Q: How can a helical binder grip a surface where exposed hydrophobic side chains lie among lysines, a glutamate and the polar backbone of a strand? That is the problem at this site on a NifB/NifX family molybdenum-iron cluster-binding protein from Sporomusaceae.

The target sequence is: MGQRVAVASSDGEQIDLHFGQAYQFYIYDLDDSGYSLVEVRKAAGLLTHNADEIARKTAVLQDCDALFAAKIGLGAIKQLAGQKIRIFETPFAMKAVLSKVVEKNILGGKG

The starting minibinder, 81 residues long, is: QKIIEVFRQRALSEVLKIMFELEMTGKPPPSRSEYYELIKEFMENFINDDELSEEERKILKKYAKELIREVLKKIVKLFLN

Folding the sequences together gives this model.
């Protein structure tokens, strides 16, 4: 069974963007054997953390099961909690994080 | 009880972050008891976050022990087996 994830990254190498400041997301499909890039989605807008900006980013990620960003504020997490999207703060190399997620089946259900 | 689910997500994320930091620096992964202490510390810090309401704080305090044990069980299953 596959999952779709969004990664807040400026360069496609490091998970380096704060969710509130993220202007793009690398979208990956994950399965038992690995991960593959689907597209880079743009998230236009100013670097504000108001409810309208979060709603716009939420819509960009509506098909995603998880979000990986360098940092995300508790207010945004609480607003996103109703979306069934899982949220991870993982300021590391994208390959390392996605490989571990696949290897350990981290998205495979709730604890 | 959205704040409980928020705690679950944040705790797992925090433990994962610590694991990556250790792995990247060539250090051994945490033991079960070290994971337990990390989750406890995270709960203590999370409850004191200024962005929580008093209602949210009361809910977390009521279920704190259960939530810490639940998260630890998940972490052990994912990373120590």
């Amino acid at each position: 069974m596959g999952q779709r994830v969004a990664v807040a990254s400026s360069d496609g190498e490091q998970i380096d963007l704060h969710f509130g400041q993220a202007y793009q997301f690398y979208i990956y499909d994950l399965d038992d054997s690995g991960y593959s890039l689907v597209e880079v989605r743009k998230a236009a807008g100013l670097l504000t953390h108001n409810a309208d900006e979060i709603a716009r980013k939420t819509a960009v990620l509506q098909d995603c099961d998880a979000l990986f960003a360098a940092k995300i504020g508790l207010g945004a997490i609480k607003q996103l909690a109703g979306q069934k999207i899982r949220i991870f703060e993982t300021p590391f190399a994208m390959k390392a994080v996605l490989s571990k997620v696949v290897e350990k089946n981290i998205l495979g259900g709730k604890g | 009880q959205k704040i409980i689910e928020v705690f679950r997500q944040r705790a797992l994320s925090e433990v994962l972050k610590i694991m990556f930091e250790l792995e990247m620096t060539g250090k051994p992964p945490p033991s079960r008891s070290e994971y337990y202490e990390l989750i406890k510390e995270f709960m203590e810090n999370f409850i004191n976050d200024d962005e929580l309401s008093e209602e949210e704080r009361k809910i977390l305090k009521k279920y704190a022990k259960e939530l810490i044990r639940e998260v630890l069980k998940k972490i052990v299953k994912l990373f120590l087996n």

A: The binder lays its first helix across the site, with support from the other two. All structures and binding effects here come from evaluating computer-modelled interfaces, not from measurement. Each design is compared with the parent sequence, meaning the best so far.

Q: Will p.Lys77Phe let the binder engage the target more strongly?

A: No, about as strongly, by prediction. Neither side chain keeps steady contact with the target from this spot on helix 3, and the parent sequence stays.

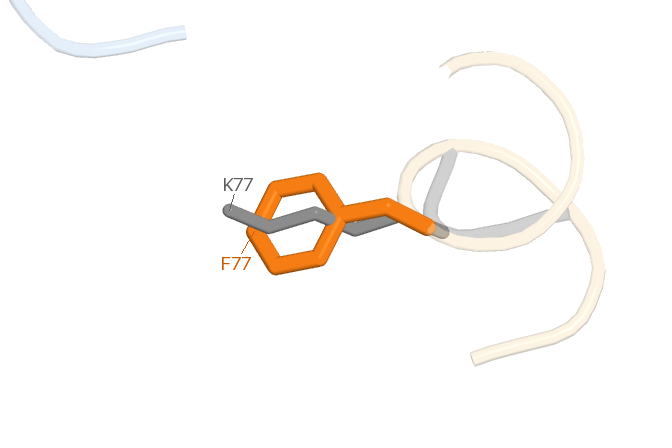
The p.Lys77Phe site, with old side chain gray and new orange; target residues, blue in close-ups, are too distant to appear. Only one of the repeated predictions is pictured each time, with dashes for its possible hydrogen bonds; the text counts only contacts that most of the models share.

Q: Describe what p.Gln9His with p.Phe20Tyr does to predicted affinity.

A: It falls sharply, and both are discarded. In the parent sequence, Gln9 on helix 1 only grazes the target, while Phe20 nestles against target Phe92, Ala96, Val97 and Lys100. An added hydroxyl may suit that largely nonpolar patch poorly, but the variant cannot be placed reliably, and either change could be responsible.

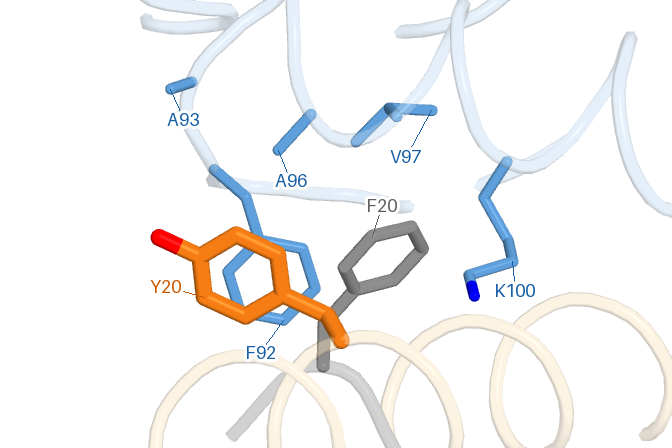
The p.Phe20Tyr change beside target Phe92, Ala96, Val97 and Lys100.

Q: Is the design with p.Glu5Arg, p.Leu16Gln and p.Phe20Met a stronger or weaker binder than the parent sequence?

A: Far weaker, the prediction says, so it is dropped. No dependable bound structure emerges. Binder Glu5 has no steady contact to lose, but Leu16 rests on target Phe88 and Ile106, where a polar amide is plausibly costly. The three effects cannot be separated.

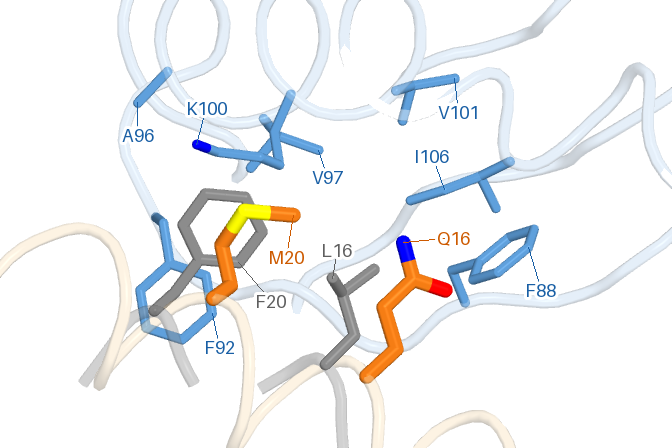
The p.Phe20Met and p.Leu16Gln changes among target Phe88, Phe92, Val97 and Ile106.

Q: Sort p.Leu20's introduction, p.Phe20Leu, into one of three bins: stronger binder, weaker binder or no difference.

A: Stronger binder, as modelled, and it becomes the parent sequence. Leucine keeps target Phe92, Val97 and Lys100 while releasing Ala96. Binder Leu16 now reaches target Thr90 and binder Met19 reaches Lys100, although binder Lys17 loses its salt bridge to target Glu89. The smaller hydrophobic side chain may let the helix settle more snugly.

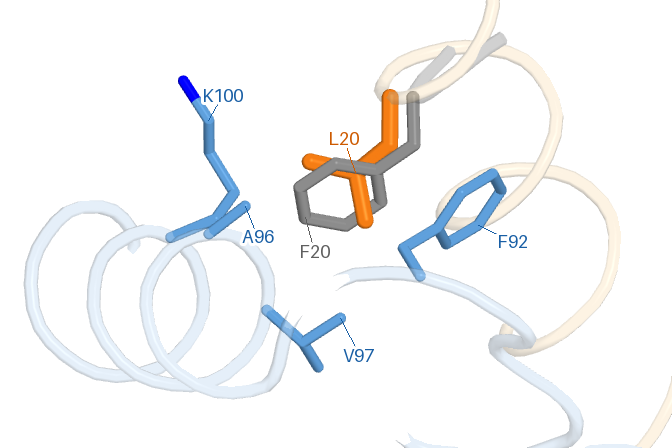
The p.Phe20Leu change beside target Phe92, Ala96, Val97 and Lys100.

Q: True or false: p.Lys2Leu with p.Leu16Phe would favor binding.

A: True, by prediction, and both carry forward. Binder Leu2 meets target Lys78 and Ala81, where lysine has no steady partner. Binder Phe16 retains target Phe88, Thr90 and Ile106 and adds Val97, Lys100 and Val101, suggesting that the ring fills this hydrophobic hollow better. Either change may contribute. Together they apparently outweigh binder Leu20 and Leu52 losing target Val97 and Leu74, respectively, and binder Glu14 nearing the like-charged target Glu89.

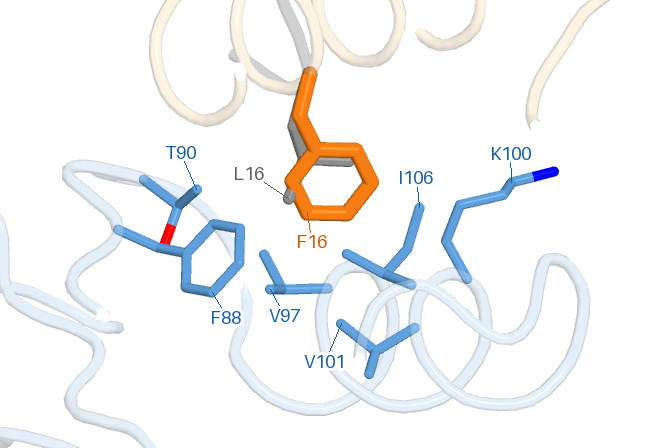
The p.Leu16Phe change among target Phe88, Thr90, Val97, Val101 and Ile106.

Q: In what direction, if any, would p.Leu2Gln, p.Gln9Ile and p.Phe16Val move binding?

A: Downward, in the prediction, so none is kept. Binder Val16 reaches only target Phe88, probably leaving the hollow underfilled. Binder Gln2 hydrogen-bonds to the backbone of target Lys78 but loses Ala81. Binder Ile9 gains nonpolar contacts but gives up the hydrogen bond that Gln9 now makes to the backbone of target Ile87. Any of these losses could matter.

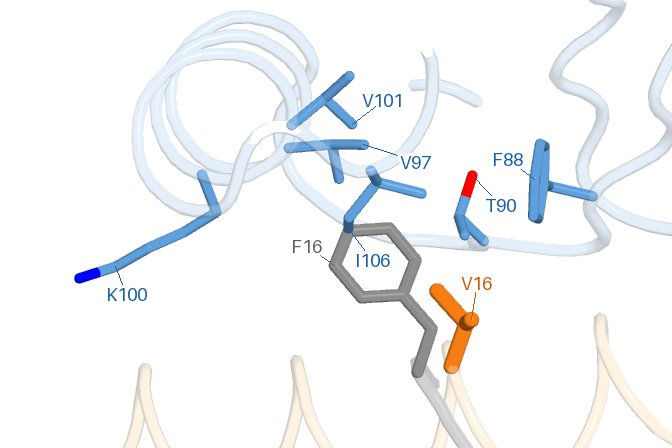
The p.Phe16Val change among target Phe88, Val97, Val101 and Ile106.

Q: Will p.Arg10Ile, p.Leu12Phe and p.Asp49Asn let the binder engage more strongly?

A: Yes, more strongly, as computed, making this the parent sequence. Binder Phe12 lies against target Phe88 and Ile106, whereas leucine only skims the surface. Binder Ile10 keeps target Ile77 while forfeiting arginine's salt bridge to Glu89. Binder loop residue 49 brushes target Leu74 either way. Greater hydrophobic burial is a reasonable explanation, though no change is isolated.

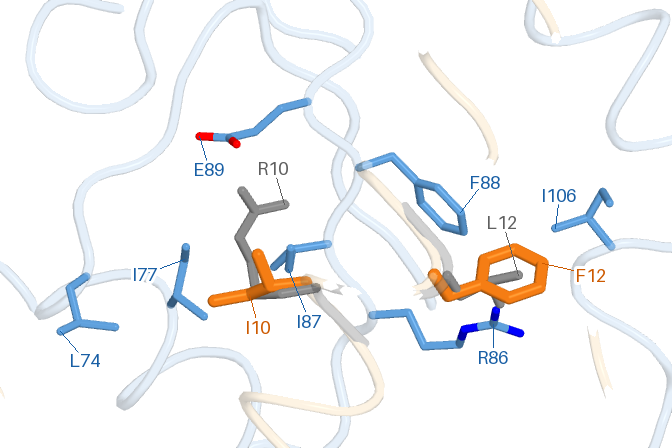
The p.Arg10Ile and p.Leu12Phe changes near target Ile77, Phe88, Glu89 and Ile106.

Q: Describe the effect of p.Leu38Ile, p.Lys77Phe and p.Leu78His on predicted affinity.

A: It holds steady, and the parent sequence stays. Binder residue 38 on helix 2 remains out of contact. On helix 3, Phe77 meets target Lys110, while His78 replaces leucine's glancing touch with packing against target Ile106 and hydrogen bonds to the backbone of Lys104 and Asn105. Binder Ile10 also reaches target Ile87. The contacts do not explain the lack of gain.

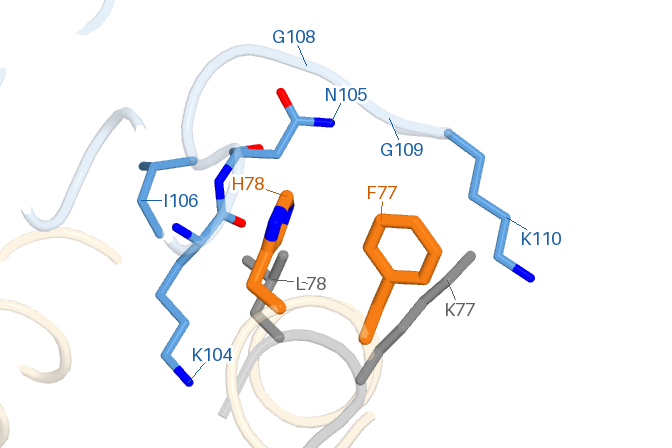
The p.Leu78His and p.Lys77Phe changes near target Lys104, Asn105, Ile106 and Lys110.

Q: Is p.Lys77Phe alone stronger or weaker than the current parent sequence?

A: Neither; it is predicted to be about on par and is set aside. Here neither lysine nor phenylalanine finds a lasting target partner.

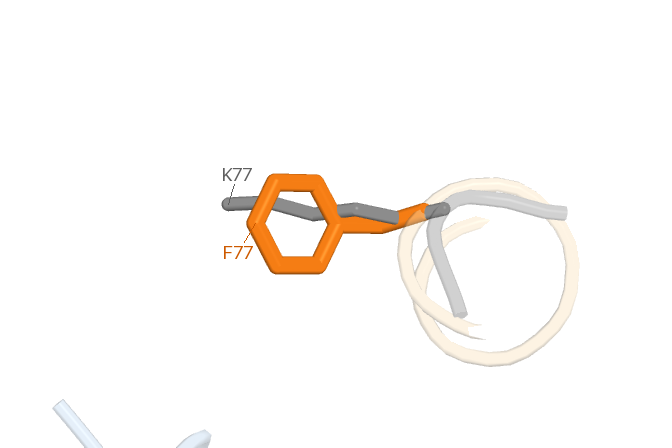
The p.Lys77Phe change, with no target residue near enough to draw.

Q: Which bin fits p.Glu21Gln with p.Leu78His: stronger, weaker or no difference?

A: No predicted difference, so neither is retained. Binder residue 21 leans on target Phe92 as either acid or amide. Binder His78 again bonds to the backbone of target Lys104 and Asn105, perhaps merely replacing hydrogen bonds to water.

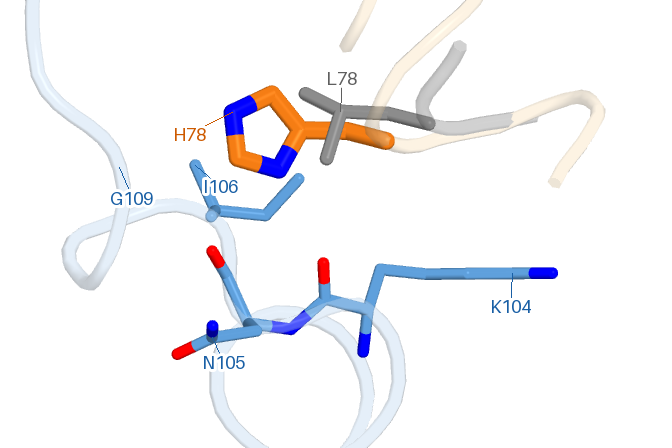
The p.Leu78His change beside target Lys104, Asn105 and Ile106.

Q: True or false: p.Lys73Glu would favor binding.

A: False; predicted binding is essentially unaffected, and lysine stays. This helix 3 position has no steady target contact with either charge.

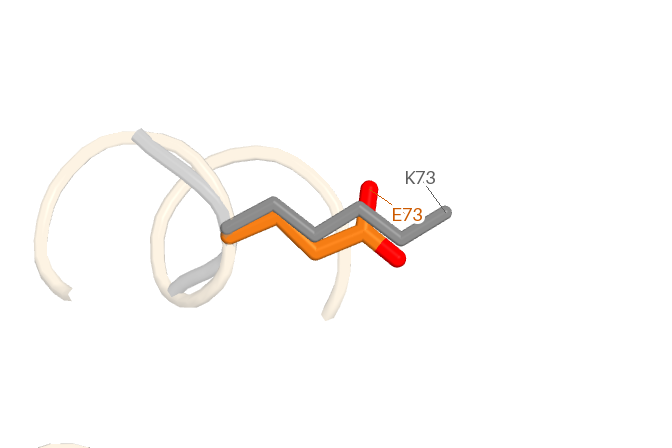
The p.Lys73Glu change, with no target residue within drawing range.

Q: Which way, if any, would p.Lys17His, p.Asp50Pro and p.Lys73Glu move binding?

A: Modelled binding stays put, as does the parent sequence. Binder His17 preserves lysine's contacts with target Pro91 and Phe92 and adds a hydrogen bond to the Glu89 backbone, while binder Leu20 gains target Thr90. These additions bring no evident benefit. Binder positions 50, in a loop, and 73 remain unengaged.

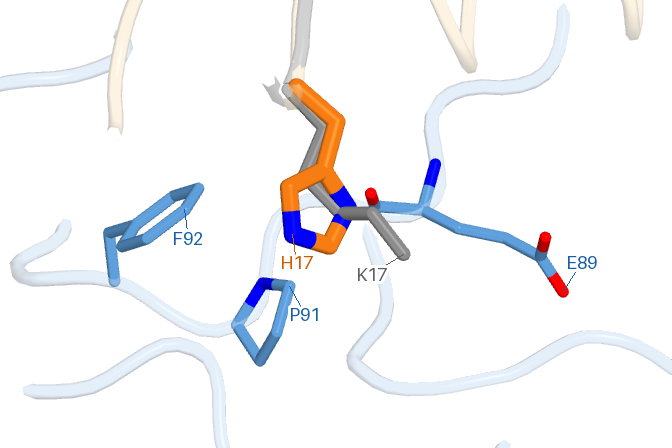
The p.Lys17His change beside target Glu89, Pro91 and Phe92.

Q: Will p.Lys17His by itself tighten the hold on the target?

A: No, the expected strength is about the same, and it is not adopted. The same backbone hydrogen bond forms, possibly repaying only the cost of stripping water from its partners.

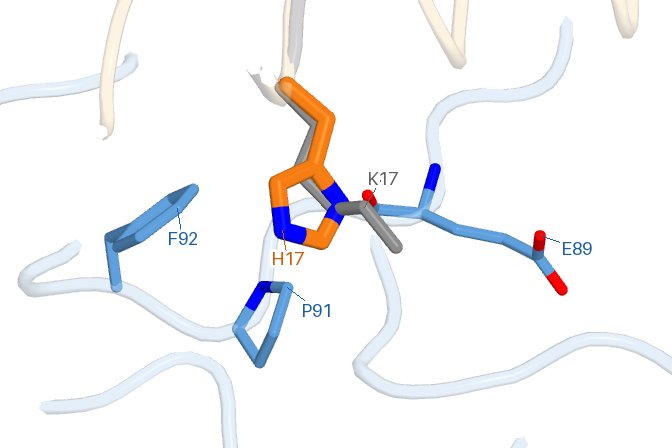
The p.Lys17His site facing target Glu89, Pro91 and Phe92.

Q: Describe how predicted affinity responds to p.Arg32Glu, p.Phe46Leu and p.Leu78His.

A: It holds level, so none carries forward. On helix 2, residue 32 stays out of contact, and Leu46 covers target Leu74 as phenylalanine does, suggesting that a ring is unnecessary there. Binder His78 bonds to the backbone of target Lys104, while binder Phe79 loses its contact with that lysine.

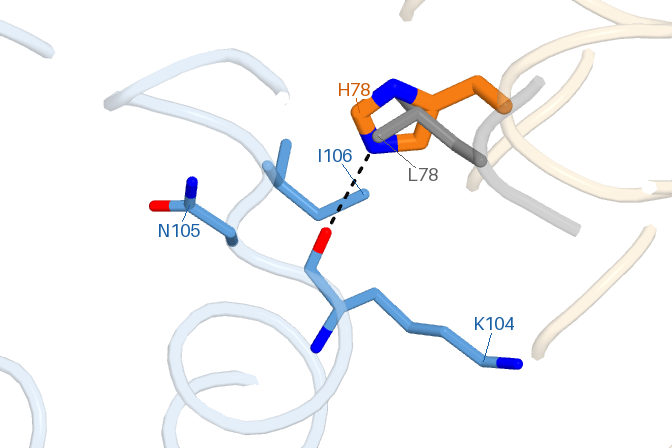
The p.Leu78His site facing target Lys104, Asn105 and Ile106.

Q: Is p.Glu21Gln alone a stronger or weaker binder?

A: Neither, by prediction, so glutamate remains. Both side chains rest against target Phe92, which suggests that the charge matters little.

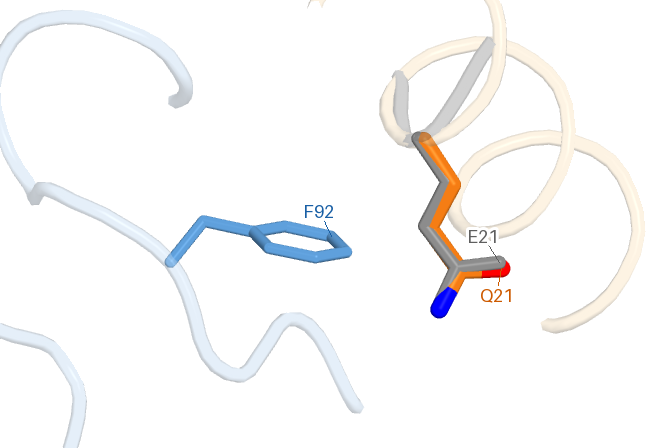
The p.Glu21Gln change beside target Phe92.

Q: Sort p.Glu34Gln: stronger, weaker or no difference.

A: No difference in computed binding, and the parent sequence stands. Neither acid nor amide holds on to the target from this helix 2 position.

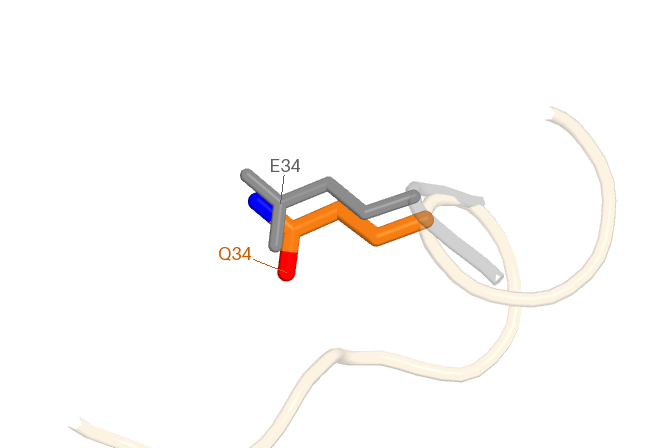
The p.Glu34Gln change, with no target residue close enough to show.

Q: True or false: p.Glu5Thr would favor binding.

A: False; modelled binding is about the same, and the change is left out. Both side chains just brush target Ala81. Binder Gln9 loses its hydrogen bond to the backbone of target Ile87, so that bond seems dispensable.

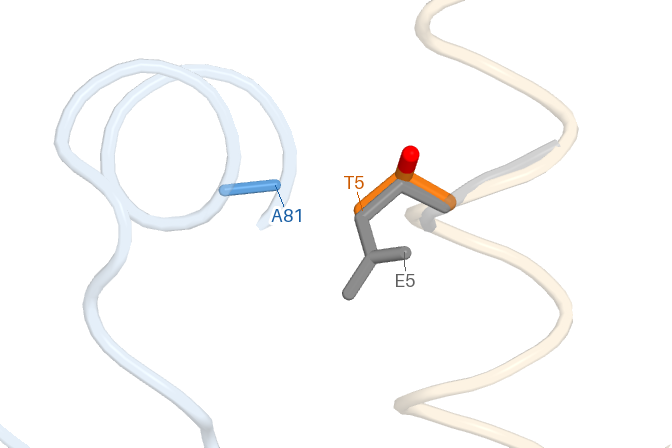
The p.Glu5Thr change near target Ala81.

Q: Which design is best overall?

A: The one combining p.Lys2Leu, p.Arg10Ile, p.Leu12Phe, p.Leu16Phe, p.Phe20Leu and p.Asp49Asn. It is predicted to bind far better than the start, with a confidently modelled interface.

Its sequence is: QLIIEVFRQIAFSEVFKIMLELEMTGKPPPSRSEYYELIKEFMENFINNDELSEEERKILKKYAKELIREVLKKIVKLFLN

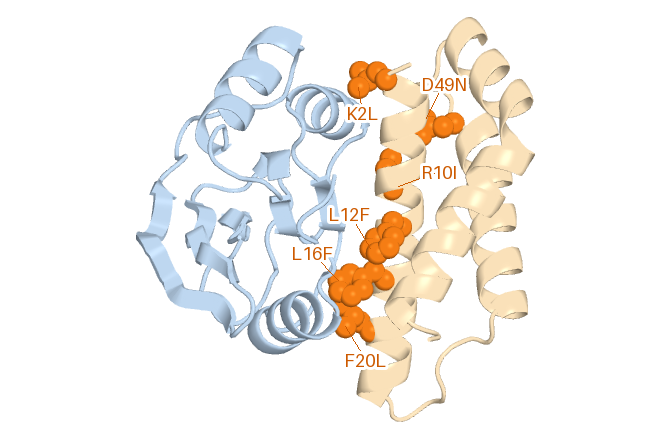
The final complex, target pale blue and binder pale orange, with side chains that differ from the start as orange spheres.

Q: What does this target want from a binder?

A: The predictions favor a hydrophobic face on helix 1, sized to fit each position. Aromatic rings at binder positions 12 and 16 cover target Phe88 and Ile106, leucine at 20 meets target Phe92, and aliphatic side chains at 2 and 10 lie along the target helix bearing Ile77 and Ala81. Only Leu20 shows its benefit alone; the others arrive in groups.

Around that face, binder Phe46 and Phe79 cover target Leu74 and Ile106, and binder Glu23 and Glu56 pair with target Lys100 and Lys78, though those salt bridges go untested. Extra hydrogen bonds to the target backbone and altered charges away from the interface bring no clear predicted gain. Designs with a small or polar residue at binder position 16, or tyrosine or methionine at 20, fare worse, so the predictions favor avoiding them, with the caution that each comes alongside other changes.